The target was an RNA polymerase sigma-70 factor of the ECF subfamily from Nocardioidaceae, or possibly one domain of it. Its binding site combined a helical face, where aromatic and aliphatic side chains were bordered by charged ones, with a loop near the C-terminus. All structures and binding effects described here came from computation, and none was measured.

The target sequence was: MSTANLSDPDLRRLLVRAATGDVEAFLDFYDATCAVTWRLELCRHGHADRAKDAVTRRYVGAWLHAAAQARSGLSARAWLLSLSPDLMPPLAWDDVARVGA

The starting binder, a nanobody, had the sequence: AVQLQASGGGFVQPGGSLRLSCAASGFSIRRYTVGWFRQAPGKEREFVSYIFSLFGFSYYEDSVKGRFTISRDNSKNTVYLQMNSLRAEDTATYYCAAGPLFSFSLSESNYQYWGQGTQVTVSS

Folding the sequences together gives this model.
Amino acid sequence: MSTANLSDPDLRRLLVRAATGDVEAFLDFYDATCAVTWRLELCRHGHADRAKDAVTRRYVGAWLHAAAQARSGLSARAWLLSLSPDLMPPLAWDDVARVGA
Amino acid sequence: AVQLQASGGGFVQPGGSLRLSCAASGFSIRRYTVGWFRQAPGKEREFVSYIFSLFGFSYYEDSVKGRFTISRDNSKNTVYLQMNSLRAEDTATYYCAAGPLFSFSLSESNYQYWGQGTQVTVSS
């Protein structure tokens, strides 16, 4: 499977399917977009653990709000990059990790 | 059929180490949050740790932080719990369980599939 070459219409279709609860569509979306996302967060944070947390929060947000991409006016990739950690719900780990942004 | 198989328990002296394994069959752990719970005699089952197998993100109950490490090997469809610096209060039956990806839960009620327990006994 080539993860680098999905078109924007293909990515948008994956997000539409993910919005209906299709985990396989979401995993395909992750596989197609994760290389750039990881590179960004590693550059931004400089530490693998912080980058892992940021990637996780971004993709949790993408899963929870996948339907919003269609209304965003952005490409699927631009929309993914526009998400913020504040879109992720409080996590069980987050009693102490609801560190103020 | 979906199955989880926990193994690796045993007897160990305080300060010792054990590694538990939770091998999954019938599903890919990549698609789940996998957790460890434990139950000491006469006590309620309590959360220990979970891992989002896709990302490798992990979370720990406070009393085990720094001593226990959860990890996964997606190619072997297995989750591990490395337990170091074991104490008498870690004595319990340990269970692994799988819940929905992004469940974010410490509650056992959010985990759908459970393995048989494996006994860990820490005594001098």

Residues were numbered sequentially along each chain, without an antibody scheme. In the starting model, CDR1 residues R30 and R31 formed salt bridges with target D31 and E24, respectively. In CDR2, F52, L54, F55 and F57 covered a surface that included target L27, Y30, T56 and Y59, while the backbone of binder G56 hydrogen-bonded to target K52. From CDR3, F102 lay against target F26, V60 and W63, and F104 against target V60 and W93. Each variant was made from, and compared with, the best design so far, termed the incumbent.

The first variant, L54A+F57Y in CDR2, was predicted to strengthen binding. Binder L54 had rested on target L27 and Y30, which alanine only grazed. At position 57, tyrosine kept the contact with target T56 but lost those with D53 and W93. Reduced packing did not readily explain the gain, and neither substitution could be credited separately. Both were carried forward.

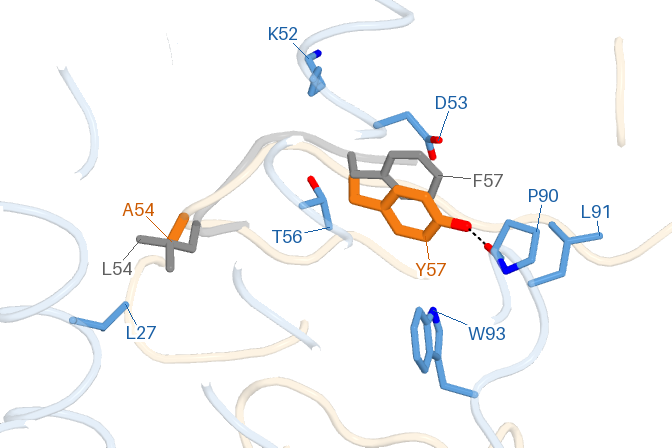
L54A+F57Y is shown with old side chains in gray, new ones in orange and target residues, including L27, D53, T56 and W93, in blue. Each close-up shows one of several predicted models, with close polar atoms joined by dashes; the discussion ignores those that don't recur across predictions.

F102I, in CDR3, came out far behind in the prediction, and the nanobody could no longer be placed reliably. The phenylalanine had fitted against target F26, V60 and W63. Isoleucine is also hydrophobic, so the result suggested that this aromatic patch called for the reach or flat face of a ring.

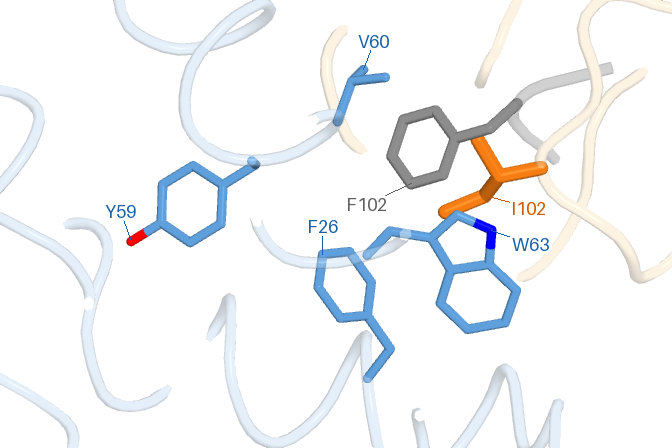
F102I is shown beside target F26, Y59, V60 and W63.

The CDR3 substitution L106I left predicted binding about the same. Leucine had only brushed target D94, whereas isoleucine packed against it, but a hydrocarbon probably gains little from lying closer to a carboxylate. The incumbent was retained.

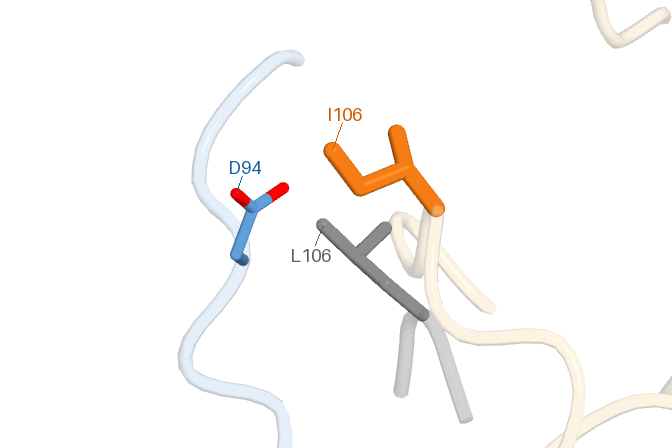
L106I is shown next to target D94.

F104D was disfavored by the calculation. The CDR3 ring that had covered target V60 and W93 gave way to a carboxylate close to target D94, and binder Y59 also lost its contact with target A92. Lost hydrophobic packing and repulsion between like charges probably both contributed.

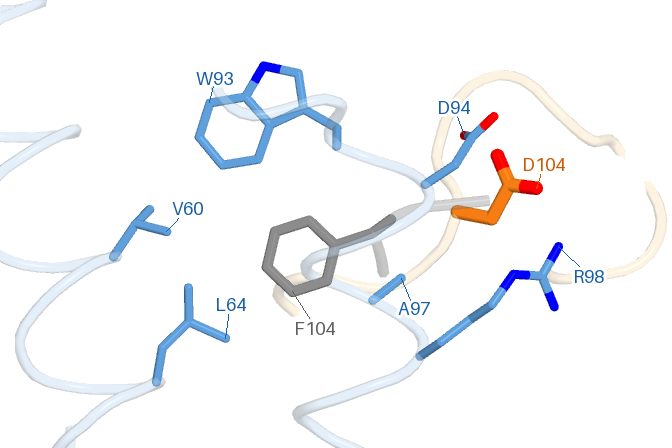
F104D is shown among target residues including V60, W93 and D94.

By the model, R30A+S109G was far less likely to bind, and it yielded no dependable complex. Alanine removed the CDR1 charge that had paired with target D31, while S109 in CDR3 had made no stable target contact. The lost salt bridge was the more obvious suspect, although glycine could also have loosened CDR3.

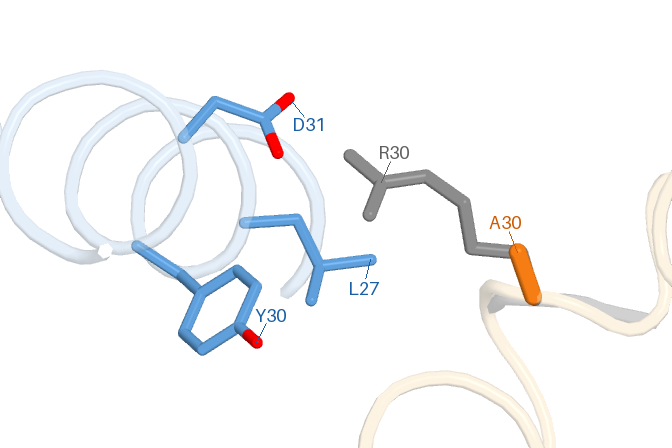
R30A is shown near target L27, Y30 and D31, with the variant superimposed on the earlier design's pose.

R30E+F104M was predicted to weaken binding greatly, leaving the binding mode unresolved. Glutamate reversed the charge that had faced target D31, plausibly turning attraction into repulsion. Methionine replaced the ring on target V60 and W93 but kept the position hydrophobic. The charge reversal seemed the harsher change, though this pair alone could not establish that.

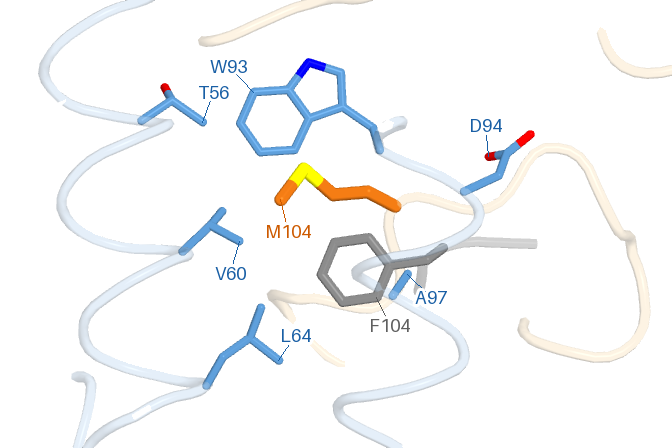
F104M is shown with target residues including V60, L64 and W93.

Y57V+S105K came out roughly level with the incumbent in the prediction. The nanobody shifted, and position 57 exchanged target T56 for W38 and K52. New hydrogen bonds joined the binder S58 backbone to target K52 and binder Y59 to target D53, while that tyrosine left target A92. In CDR3, S105 had skimmed target D94, but lysine found no lasting partner. Gains and losses apparently cancelled, and neither substitution was kept.

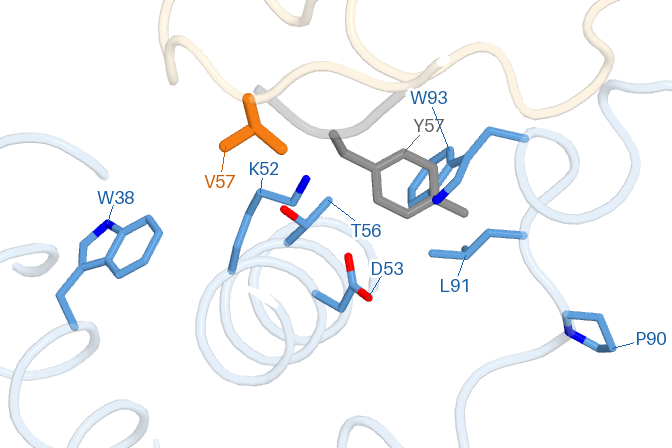
Y57V is shown with target residues including W38, K52, D53 and T56.

F104I was favored by the calculation and became the new incumbent. Whereas phenylalanine had contacted target V60 and W93, isoleucine settled against L91 in the target loop, and binder L101 gained a contact with target W63. A smaller side chain that remained hydrophobic, unlike aspartate, may have let CDR3 sit better across the helical face and loop.

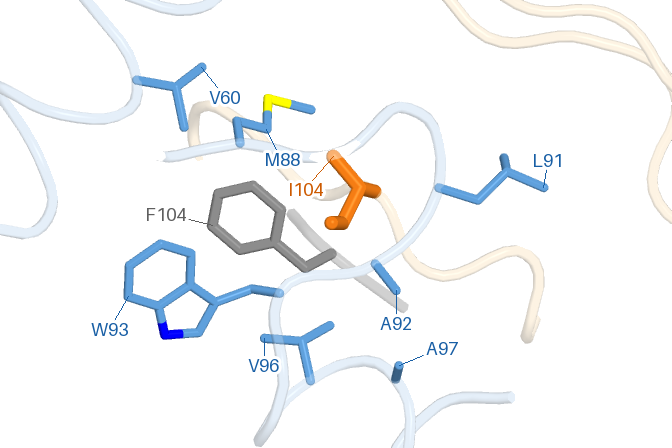
F104I is shown with target residues including V60, L91 and W93.

The CDR1 substitution R31V fell far behind in the prediction. Arginine had lain along target V23 and E24 and formed a salt bridge with the latter. Valine still touched target V23 and also reached L27, but offered nothing to the glutamate. This single change suggested that hydrophobic contact could not replace the charge pair.

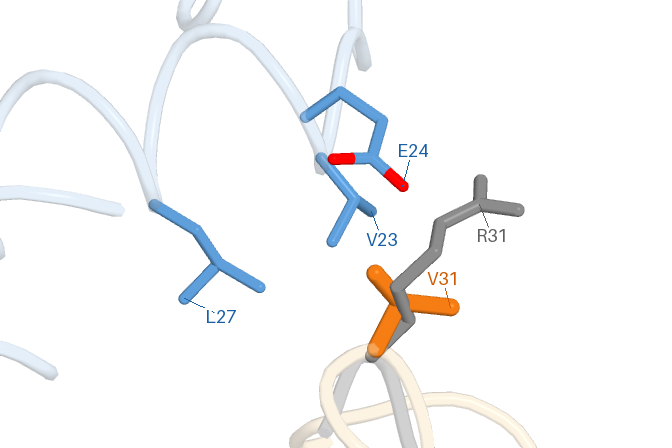
R31V is shown beside target V23, E24 and L27.

Y57V+L101A was strongly disfavored by the calculation, which found no convincing orientation for the nanobody. Binder Y57 had packed against target D53 and T56, and L101 in CDR3 against target V23, F26 and W63. Because Y57V had been tolerated earlier, albeit in another combination and background, shortening the leucine on this hydrophobic patch was the likelier cause.

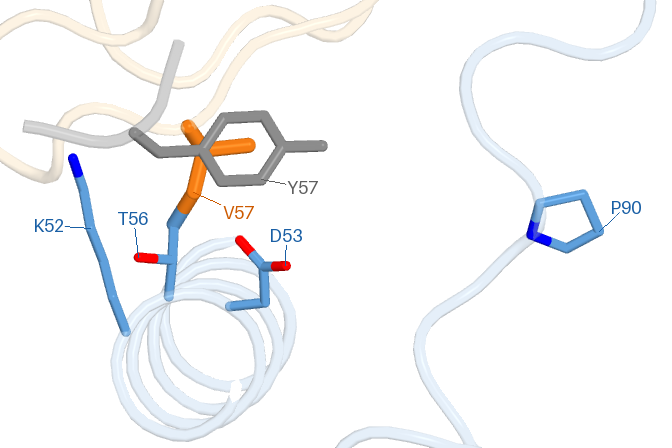
Y57V is shown near target K52, D53, T56 and P90.

With F55G+Y57F, the nanobody was far less likely to bind, by the model, and its placement became uncertain. Glycine removed the ring that had met target Y30 and Y59 and would also make CDR2 more flexible. Y57F, beside target D53 and T56, removed a hydroxyl and restored the starting residue. F55G was the more drastic change, but either substitution could have contributed.

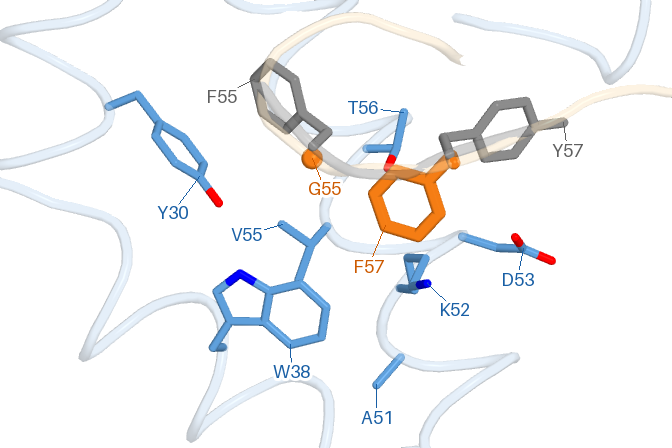
F55G+Y57F is shown superimposed on the earlier design's pose, with target residues including Y30, K52, D53 and T56.

R30S+F52L was predicted to weaken binding sharply, and no trustworthy complex emerged. Serine could not reproduce the salt bridge to target D31, and leucine replaced the CDR2 ring resting on target T56. Every variant lacking binder R30 had now fared very poorly, which implicated the arginine, although each had carried a second substitution.

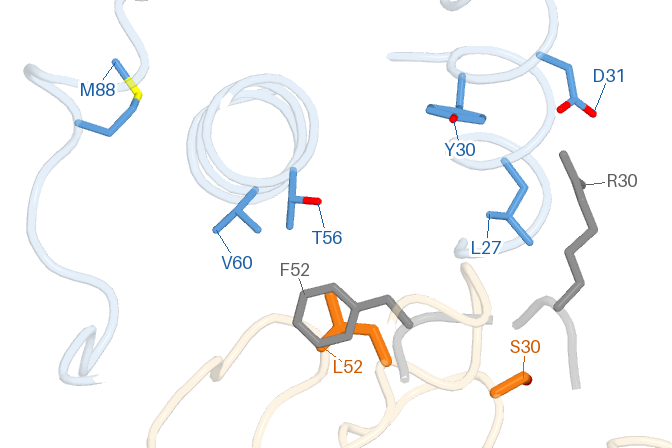
R30S+F52L is shown with target residues including L27, D31, T56 and V60.

Y50P, at the start of CDR2, came out behind in the prediction. Neither residue held a steady contact with the target, and binder Y57 even gained a hydrogen bond to target D53 and packing against W93. The contacts therefore did not explain the loss. Proline, which lacks a backbone amide hydrogen, may have disturbed the strand supporting the loop.

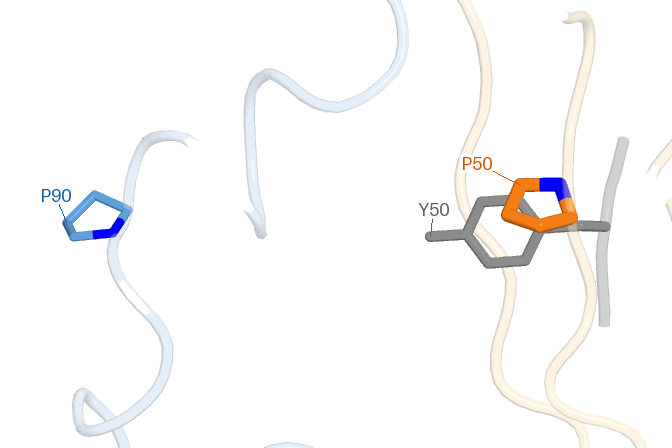
Y50P is shown near target P90.

Y57F+S105L was much less likely to bind, by the model, which could not settle on an arrangement for the complex. Phenylalanine lacked the hydroxyl of the tyrosine that had lain on target D53 and T56, and leucine added bulk at a CDR3 position that had no persistent target partner. These contacts did not account for so large a loss. Both variants containing Y57F had done badly, suggesting a role for the hydroxyl, but neither isolated it.

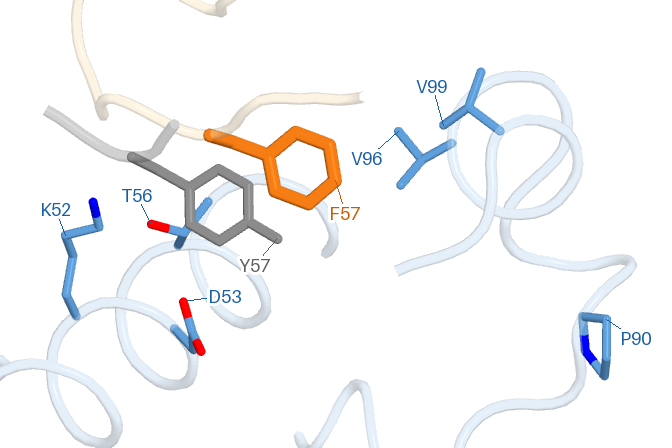
Y57F is shown with target residues including K52, D53, T56 and P90.

A54T was disfavored by the calculation. Threonine, like alanine, made only glancing contact with target L27, but the nanobody shifted and binder R31 lost its packing against target V23. Together with the earlier replacement of leucine, this hinted that a small residue suited this CDR2 position.

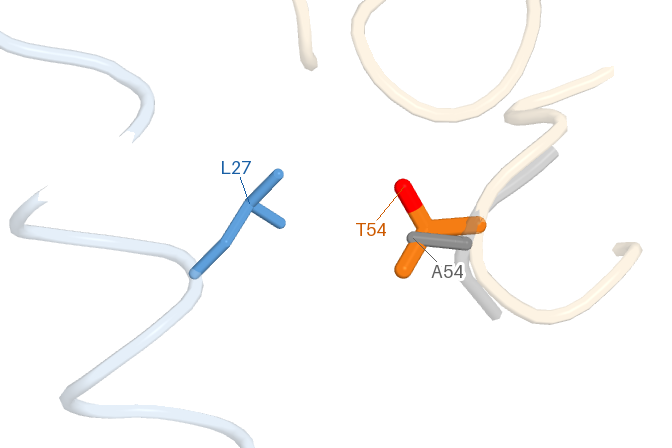
A54T is shown next to target L27.

L101Y came out far behind in the prediction, with no well-defined binding mode. The CDR3 leucine had nestled against target V23, F26 and W63, where a larger, rigid ring bearing a hydroxyl may not have fitted. Taken with the poor showing of the variant containing L101A, the result pointed to a medium-sized hydrophobic side chain at this position.

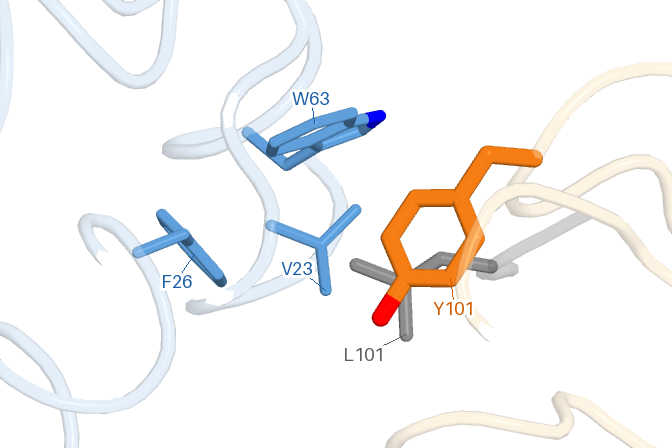
L101Y is shown beside target V23, F26 and W63.

I104M was predicted to strengthen binding and was kept. Methionine preserved the contact that isoleucine had made with target L91 and regained the one with V60, while its backbone hydrogen-bonded to the backbone of target W93. Its longer, unbranched side chain probably allowed CDR3 to span the helix and the loop. The result also made R30E the likelier cause of the loss seen with R30E+F104M.

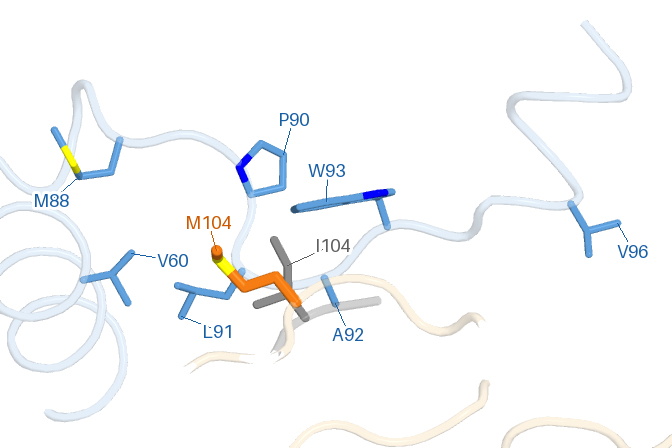
I104M is shown with target residues including V60, L91 and W93.

This variant was the best design overall and differed from the starting nanobody by L54A+F57Y+F104M. It came out far ahead of the start in the prediction, and its interface was modelled with confidence.

Its sequence was: AVQLQASGGGFVQPGGSLRLSCAASGFSIRRYTVGWFRQAPGKEREFVSYIFSAFGYSYYEDSVKGRFTISRDNSKNTVYLQMNSLRAEDTATYYCAAGPLFSMSLSESNYQYWGQGTQVTVSS

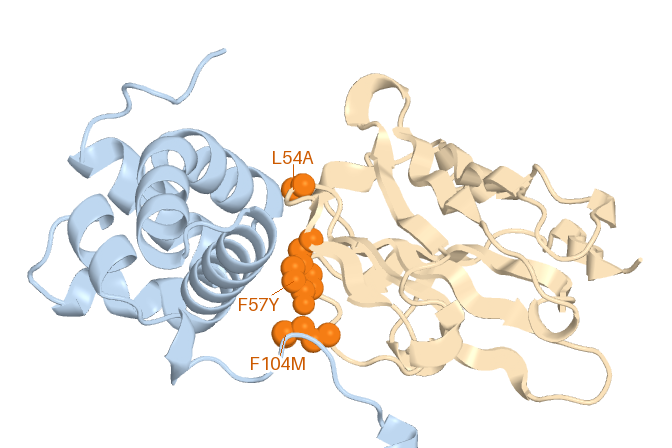
The final complex is shown with the target in pale blue, the binder in pale orange and the side chains of L54A+F57Y+F104M as orange spheres.

Taken together, the predictions favored a binder that covered the hydrophobic helical face and paired with the acidic residues at its edge. In CDR1, that meant arginines at positions 30 and 31, facing target D31 and E24, with the cleaner evidence for position 31. In CDR3, it meant leucine at 101 and an aromatic ring at 102, both on the patch around target F26 and W63, and a flexible hydrophobic residue at 104, where methionine reached both target V60 and L91. Binder M104 and L106 also held the target loop through backbone hydrogen bonds with W93. In CDR2, the favored design kept rings at 52 and 55, against target T56 and against target Y30 and Y59 respectively, and combined a small residue at 54 with tyrosine at 57, although positions 52, 55 and 57 were never varied alone. The calculations argued against removing or reversing the CDR1 charges, changing the size of binder residue 101, losing the ring at 102, placing an acid near target D94, enlarging the alanine at 54 or introducing proline at the start of CDR2.